# Editing a minibinder against MoaD

The target is the bacterial molybdenum cofactor biosynthesis protein MoaD.

Target sequence: MKIKYFAYLRDTTHTAAEHYSQPAATIGDLLEVLCQRYGPGFSRWIRTPEGGISTIAIILINGKDIRDGAWVDTPLSPEDEICIFPPVAGG

Starting binder sequence: DSSTDAEFDKIFDELIEKAKKSGDPEAVVNIYAKKFLKLMKRAGMEVSEERVLEMLRSEVKYFLQ

Predicted structure:
Amino acid sequence: MKIKYFAYLRDTTHTAAEHYSQPAATIGDLLEVLCQRYGPGFSRWIRTPEGGISTIAIILINGKDIRDGAWVDTPLSPEDEICIFPPVAGG
Amino acid sequence: DSSTDAEFDKIFDELIEKAKKSGDPEAVVNIYAKKFLKLMKRAGMEVSEERVLEMLRSEVKYFLQ
Repeated sequence: MKIKYFAYLRDTTHTAAEHYSQPAATIGDLLEVLCQRYGPGFSRWIRTPEGGISTIAIILINGKDIRDGAWVDTPLSPEDEICIFPPVAGG
Repeated sequence: DSSTDAEFDKIFDELIEKAKKSGDPEAVVNIYAKKFLKLMKRAGMEVSEERVLEMLRSEVKYFLQ
């Protein structure tokens, strides 16, 4: 699957996009892997203080907002395109 | 398409720059939300205006403190 990072997320990933080929059943599983990969600078943008995924972030699977579907439980397929528009984070 | 992706980043940068210099940051947010939505529609993204406003307000609020 292809992941695109927008705005301030690129400052933590150092890339605009990447191909992700490892298993991830849901978008929530993928986001957890990305938070671990890119560290607290990324996870601080994506997570709430309670540890869940920020509802302010706009996360799209094939152009469709996960908030209109099953949120973090939305299933993924290997050919999906994911766009992550960040919530605000500290700087 | 990387040029469309770059346009989203440009909107984020311009929003913050303009909002910092404006006496009415909410008006700036409304203008840039419409630009953002137009780009999203062109890119085949299905996102409501309310979602875009929520996100952009958060950006401006953070960077203006």

The structures and binding effects here are model predictions, so experiments might show something different.

## Helix 3 and the loop before it

The first candidate puts asparagine in place of the binder's Asp13 and isoleucine in place of its Val52, which is predicted to leave it about as potent as the starting design. Asp13, on helix 1, has no steady partner, and asparagine only grazes the target's Tyr8. On helix 3, valine and isoleucine both just brush the target's Ile58. Both positions seem peripheral, and the starting design remains the current lead.

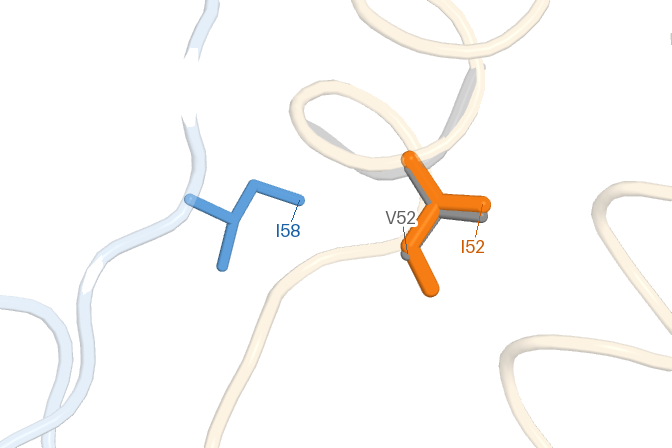
Isoleucine in place of Val52 near the target's Ile58, with the old side chain gray, the new one orange and the target blue. The close-ups each come from a single predicted structure, whose polar contacts are dashed; the text follows the consensus of the predictions, so the two can differ.

Next to the current lead, a candidate with leucine in place of Arg51 and valine in place of Glu54 is predicted to bind far worse. Arg51 hydrogen-bonds to the target's backbone at Thr55, Ile56 and Ala57 and forms a salt bridge with its Asp65, while Glu54 pairs with the target's Arg67. Hydrocarbon side chains can do none of this, and no reliable bound structure emerges. The paired edits leave each one's share unclear.

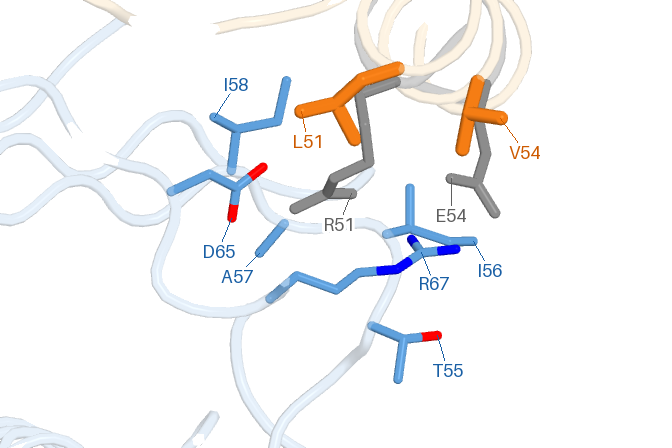
Leucine in place of Arg51 and valine in place of Glu54, overlaid on the earlier pose beside the target's Thr55 to Ile58, Asp65 and Arg67.

Alanine in place of Lys10, with threonine in place of Glu46, is expected to leave the binder about as able to bind. Position 10 has no steady target contact either way. In the loop, threonine gives up glutamate's contact with the target's Lys64 but keeps the hydrogen bond to its Gly63. That bond joins backbone to backbone, which may explain the tolerance. Neither edit is kept.

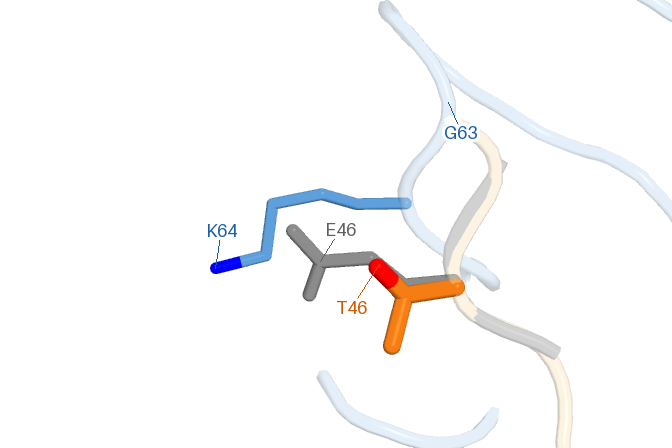
Threonine in place of Glu46, beside the target's Gly63 and Lys64.

## Helix 1 and position 51

With tyrosine in place of Phe8, the binder is a weaker predicted hit than the current lead. Either ring rests against the target's Phe6 and Phe85, but the binder's Phe12 and Phe36 now lose touch with Phe85. The added hydroxyl probably fits poorly in this oily cluster and unsettles its neighbours.

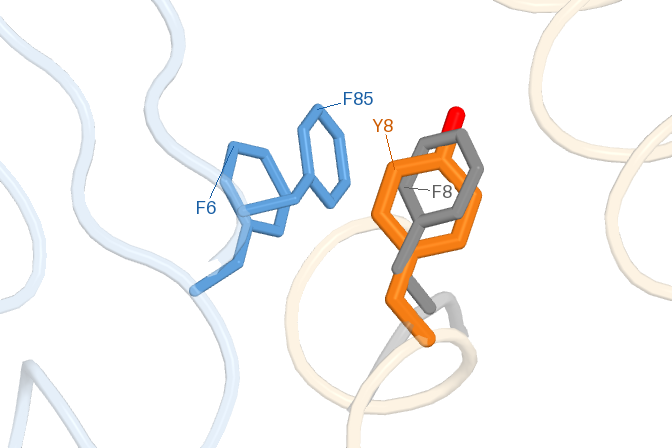
Tyrosine in place of Phe8, with the target's Phe6 and Phe85.

Introduced into the binder, leucine in place of Asp9 severely compromises predicted affinity. Aspartate hydrogen-bonds to the backbone of the target's Ala7 and makes a salt bridge with its Arg10. Leucine has a similar branched shape but neither charge nor a side-chain acceptor, a likely reason why this candidate cannot be placed on the target with confidence.

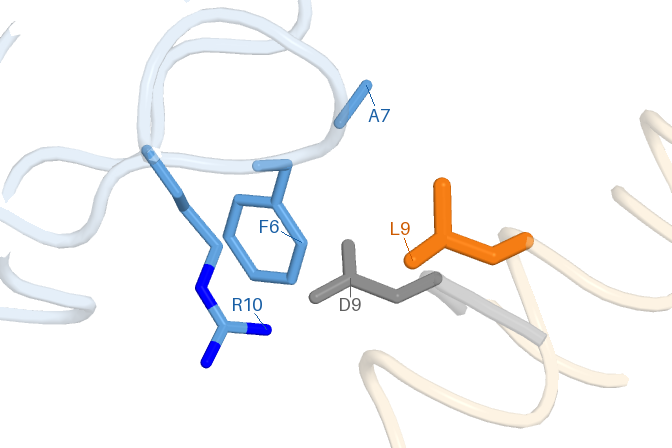
Leucine in place of Asp9, with the target's Phe6, Ala7 and Arg10.

Asparagine in place of Phe12 and valine in place of Arg51 are predicted to render the binder far less potent. The first edit removes a ring lying against the target's Ala7, Phe85 and Pro86, and the second removes arginine's polar network. No dependable binding arrangement is found, and either loss could contribute.

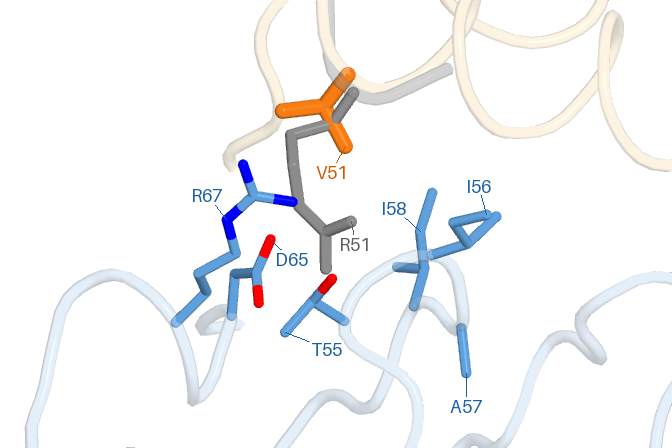
Valine in place of Arg51, overlaid on the earlier pose near the target's Thr55 to Ile58, Asp65 and Arg67.

With only leucine in place of Arg51, the modelled binding is far worse than the current lead's. Again there is no trustworthy complex, so this edit is damaging even with the binder's Glu54 intact. The target's backbone and Asp65 apparently call for a long, positively charged hydrogen-bond donor.

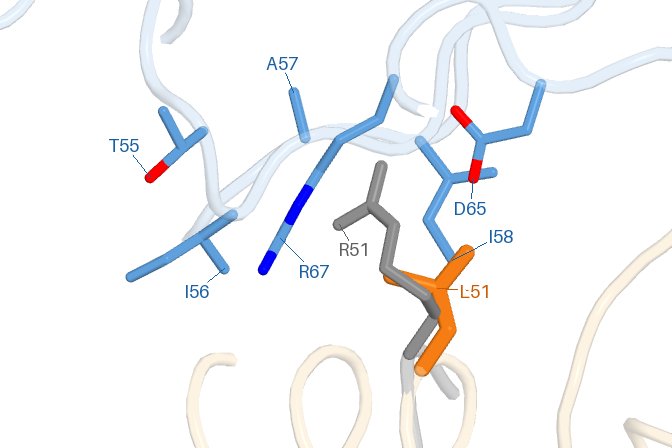
Leucine in place of Arg51, overlaid on the earlier pose among the target's Thr55 to Ile58, Asp65 and Arg67.

## The hydrophobic centre and its edges

Aspartate in place of Glu46, together with leucine in place of Met55, is expected to leave the binder better able to bind. Asp46 keeps the backbone bond to the target's Gly63 and drops the contact with its Lys64. Leu55 meets the target's Ile58 and Phe85, as methionine does. Leucine is less flexible and may cost less to hold in place, but the contacts do not explain the gain or say which edit supplies it. Both edits join the current lead.

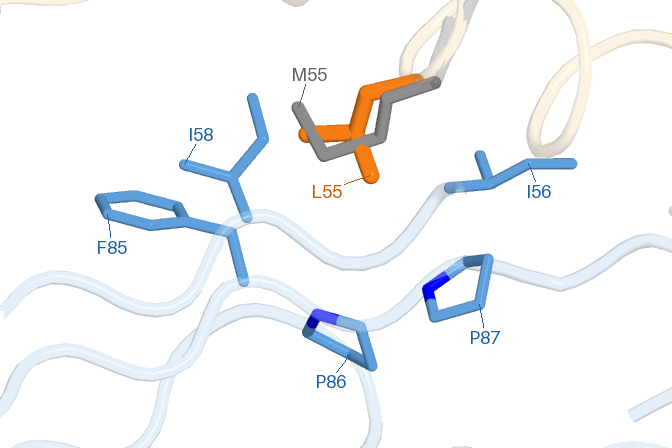
Leucine in place of Met55, with the target's Ile56, Ile58 and Phe85 to Pro87.

The binder with threonine in place of Asp5 is computed to be a comparable hit. Both residues lean on the target's Phe6, and threonine also reaches its Ala16. The negative charge seems dispensable at this end of helix 1, but the added contact brings no clear benefit, so Asp5 stays.

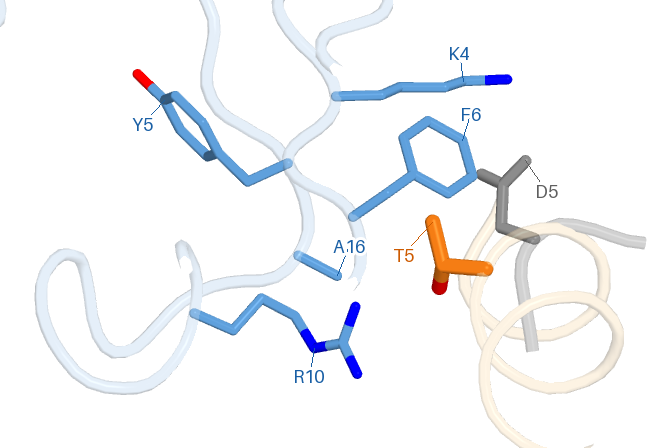
Threonine in place of Asp5, near the target's Lys4, Phe6 and Ala16.

Leucine in place of Phe36 and isoleucine in place of Leu55 give a sharply reduced predicted affinity. On helix 2, Leu36 no longer reaches the target's Phe85. Ile55 still meets the target's Ile58 and Phe85, but the binder shifts: its Phe8 and Met45 leave Phe85, and its Arg51 loses the bond to the target's Thr55. New contacts elsewhere do not compensate. The missing ring, isoleucine's branching close to the backbone, or both may disturb the fit.

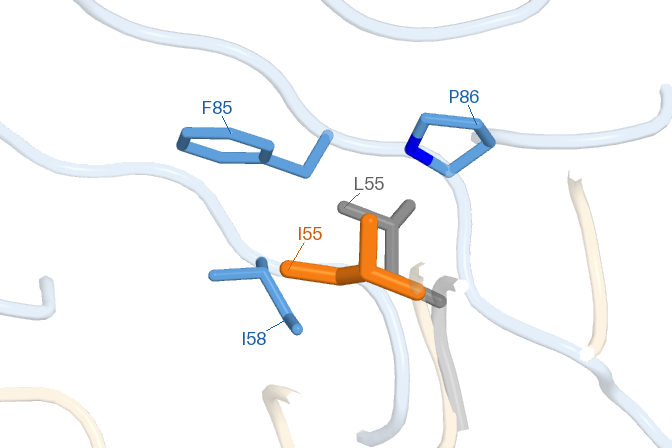
Isoleucine in place of Leu55, with the old binder overlaid on the new pose beside the target's Ile58, Phe85 and Pro86.

Phenylalanine in place of Tyr62 is predicted to leave potency about equal to the current lead's. Near the end of helix 3, tyrosine lies against the target's Val88, and phenylalanine touches both Val88 and Ala89. The hydroxyl appears to add little, and the lead is unchanged.

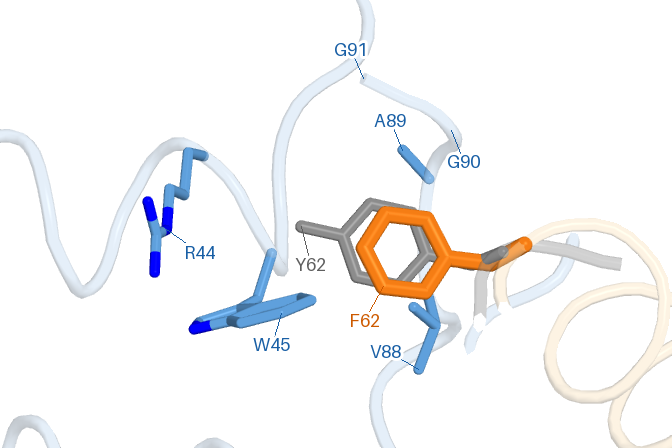
Phenylalanine in place of Tyr62, near the target's Arg44, Trp45 and Val88 to Gly91.

## Around the target's tail and Gly63 loop

Next to the current lead, the candidate with tyrosine in place of Phe12 and lysine in place of Gly44 is predicted to bind better. Tyr12 keeps the contact with the target's Ala7, adds its Tyr8 and hydrogen-bonds to the backbone of its Pro86. The binder's Glu59 also gains a hydrogen bond to that Tyr8. Position 44 only skims the target's Gly63 before and after, so the new hydroxyl is the more visible explanation, though it is not tested alone. Both edits are carried forward.

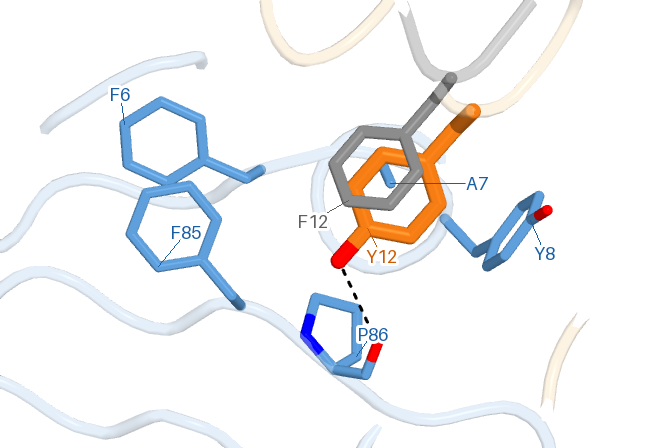
Tyrosine in place of Phe12, with the target's Phe6 to Tyr8, Phe85 and Pro86.

Leucine in place of Phe36, now with glutamine in place of Asp46, is expected to leave the binder less able to bind. Gln46 preserves the backbone bond to the target's Gly63, while Leu36 again falls short of its Phe85. On helix 1, Asp5 loses the target's Lys4 and Phe6, and Asp9 loses its bond to the target's Ala7. Both candidates carrying Leu36 decline, which suggests the ring matters, although neither isolates it.

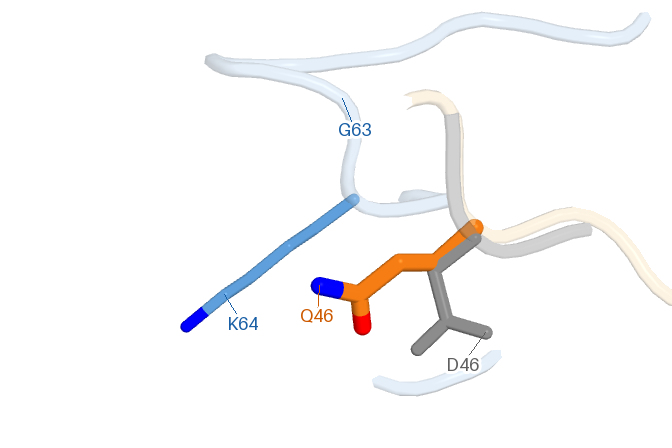
Glutamine in place of Asp46, beside the target's Gly63 and Lys64.

With histidine in place of Ser58, the binder is a stronger predicted hit. The small serine hardly reaches the target, whereas histidine settles against its Ile56, Pro87 and Gly91 and hydrogen-bonds to the Val88 backbone. The binder's neighbouring Glu59 also gains contact with Pro87 and a bond to that backbone. A polar ring seems to suit this spot by filling space while bonding to the target's tail. This candidate becomes the current lead.

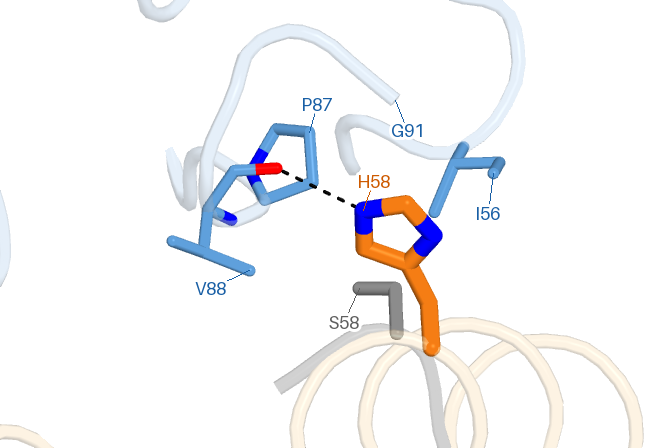
Histidine in place of Ser58, with the target's Ile56, Pro87, Val88 and Gly91.

## Polar side chains on helices 1 and 3

Introduced together, asparagine in place of Ala6 and threonine in place of Asp9 compromise the computed affinity. Position 6 makes only glancing contact with the target's Arg10 either way. Thr9 retains the bond to the target's Ala7 backbone but loses the packing and salt bridge with Arg10. This suggests that aspartate's charge matters beyond its hydrogen bond, though Asn6 may contribute to the decline.

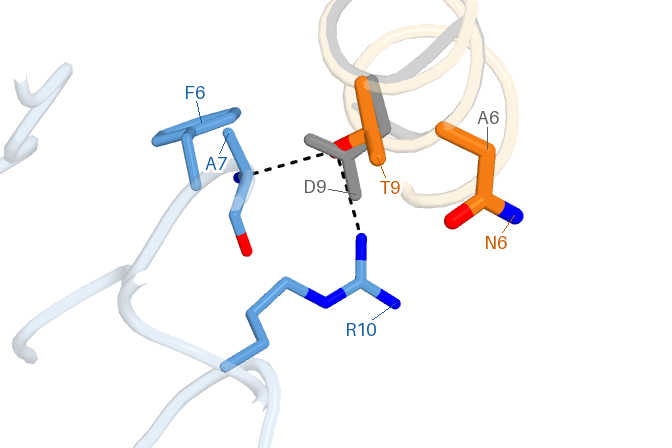
Threonine in place of Asp9 and asparagine in place of Ala6, with the target's Phe6, Ala7 and Arg10.

Phenylalanine in place of Tyr12 and isoleucine in place of Glu54 are predicted to render the binder far less potent. Phe12 loses the target's Tyr8 and the bond to its Pro86. Ile54 still touches the target's Ile56 but cannot pair with its Arg67, and the binder's Arg51 loses its bonds to the target's Ile56 and Ala57. Glu54 may help Arg51 sit beside the like-charged Arg67, but the effects of these two edits cannot be separated.

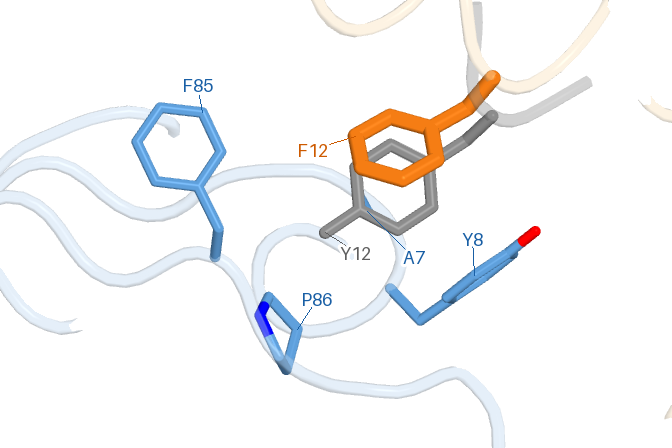
Phenylalanine in place of Tyr12, with the target's Ala7, Tyr8, Phe85 and Pro86.

Compared with the current lead, the candidate with threonine in place of Arg51 is modelled to bind worse. Threonine keeps only the contact with the target's Ile58, giving up the backbone bonds and the salt bridge to its Asp65. The binder's Glu54 also loses its bridge to the target's Arg67. Polarity alone seems insufficient without arginine's reach and charge. The drop is milder than with leucine, but it starts from a different lead.

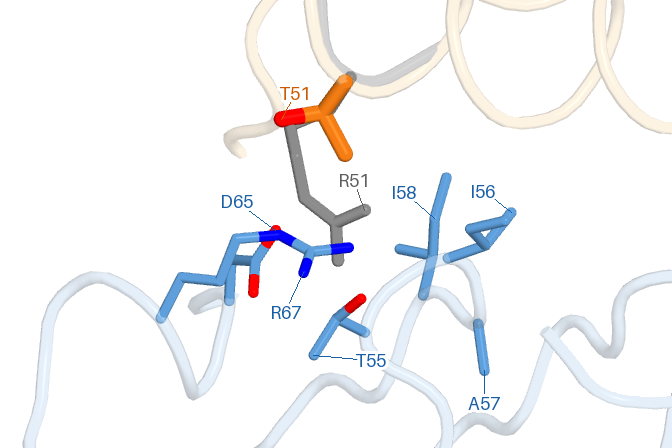
Threonine in place of Arg51, with the target's Thr55 to Ile58, Asp65 and Arg67.

Asparagine in place of Ala6, with glutamine in place of Glu59, is expected to leave the binder less able to bind. Asn6 gains a hydrogen bond to the target's Arg10. Gln59 still rests on the target's Val88 but loses its Tyr8 and Pro87, along with the hydrogen bonds to Tyr8 and the Val88 backbone. Glutamate's carboxylate is plausibly the better acceptor here, although Asn6 is never tested alone.

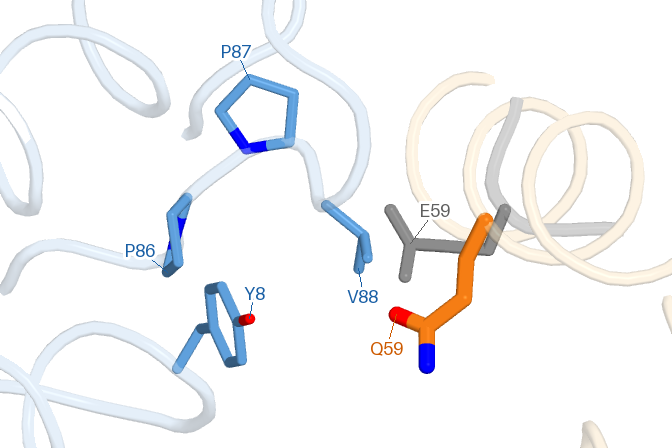
Glutamine in place of Glu59, with the target's Tyr8 and Pro86 to Val88.

## The whole interface

The best design overall is the lead that gains His58, and it is predicted to bind far better than the start. It carries tyrosine in place of Phe12, lysine in place of Gly44, aspartate in place of Glu46, leucine in place of Met55 and histidine in place of Ser58.

Final binder sequence: DSSTDAEFDKIYDELIEKAKKSGDPEAVVNIYAKKFLKLMKRAKMDVSEERVLELLRHEVKYFLQ

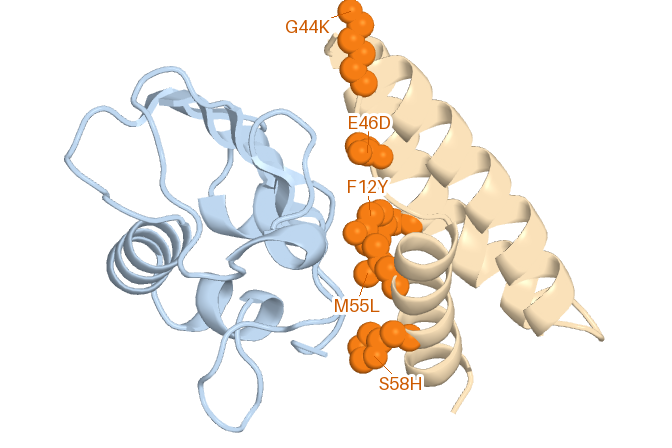
The final complex, with the target pale blue, the binder pale orange and side chains that differ from the start as orange spheres.

The predictions favor a hydrophobic centre over the target's Phe6, Ile58, Leu60 and Phe85. The binder supplies it with phenylalanines at 8 and 36, supported by Met40, Met45, Val47 and Leu55.

Around that centre, they favor well-matched charges: arginine at binder position 51 for the target's backbone and Asp65, aspartate at 9 for its Ala7 and Arg10, and probably glutamate at 54 for its Arg67. Along the target's tail, they favor side chains that both pack and hydrogen-bond to backbone, most clearly the binder's His58, and probably its Tyr12 and Glu59.

Binder positions 5, 10, 13, 46, 52 and 62 appear to allow some variation. The predictions argue against a hydroxyl on Phe8 and against uncharged replacements for Asp9 or Arg51. Less certainly, because the edits come in pairs, they also argue against shrinking Phe36, placing isoleucine at 55, or removing the charge from Glu54 or Glu59.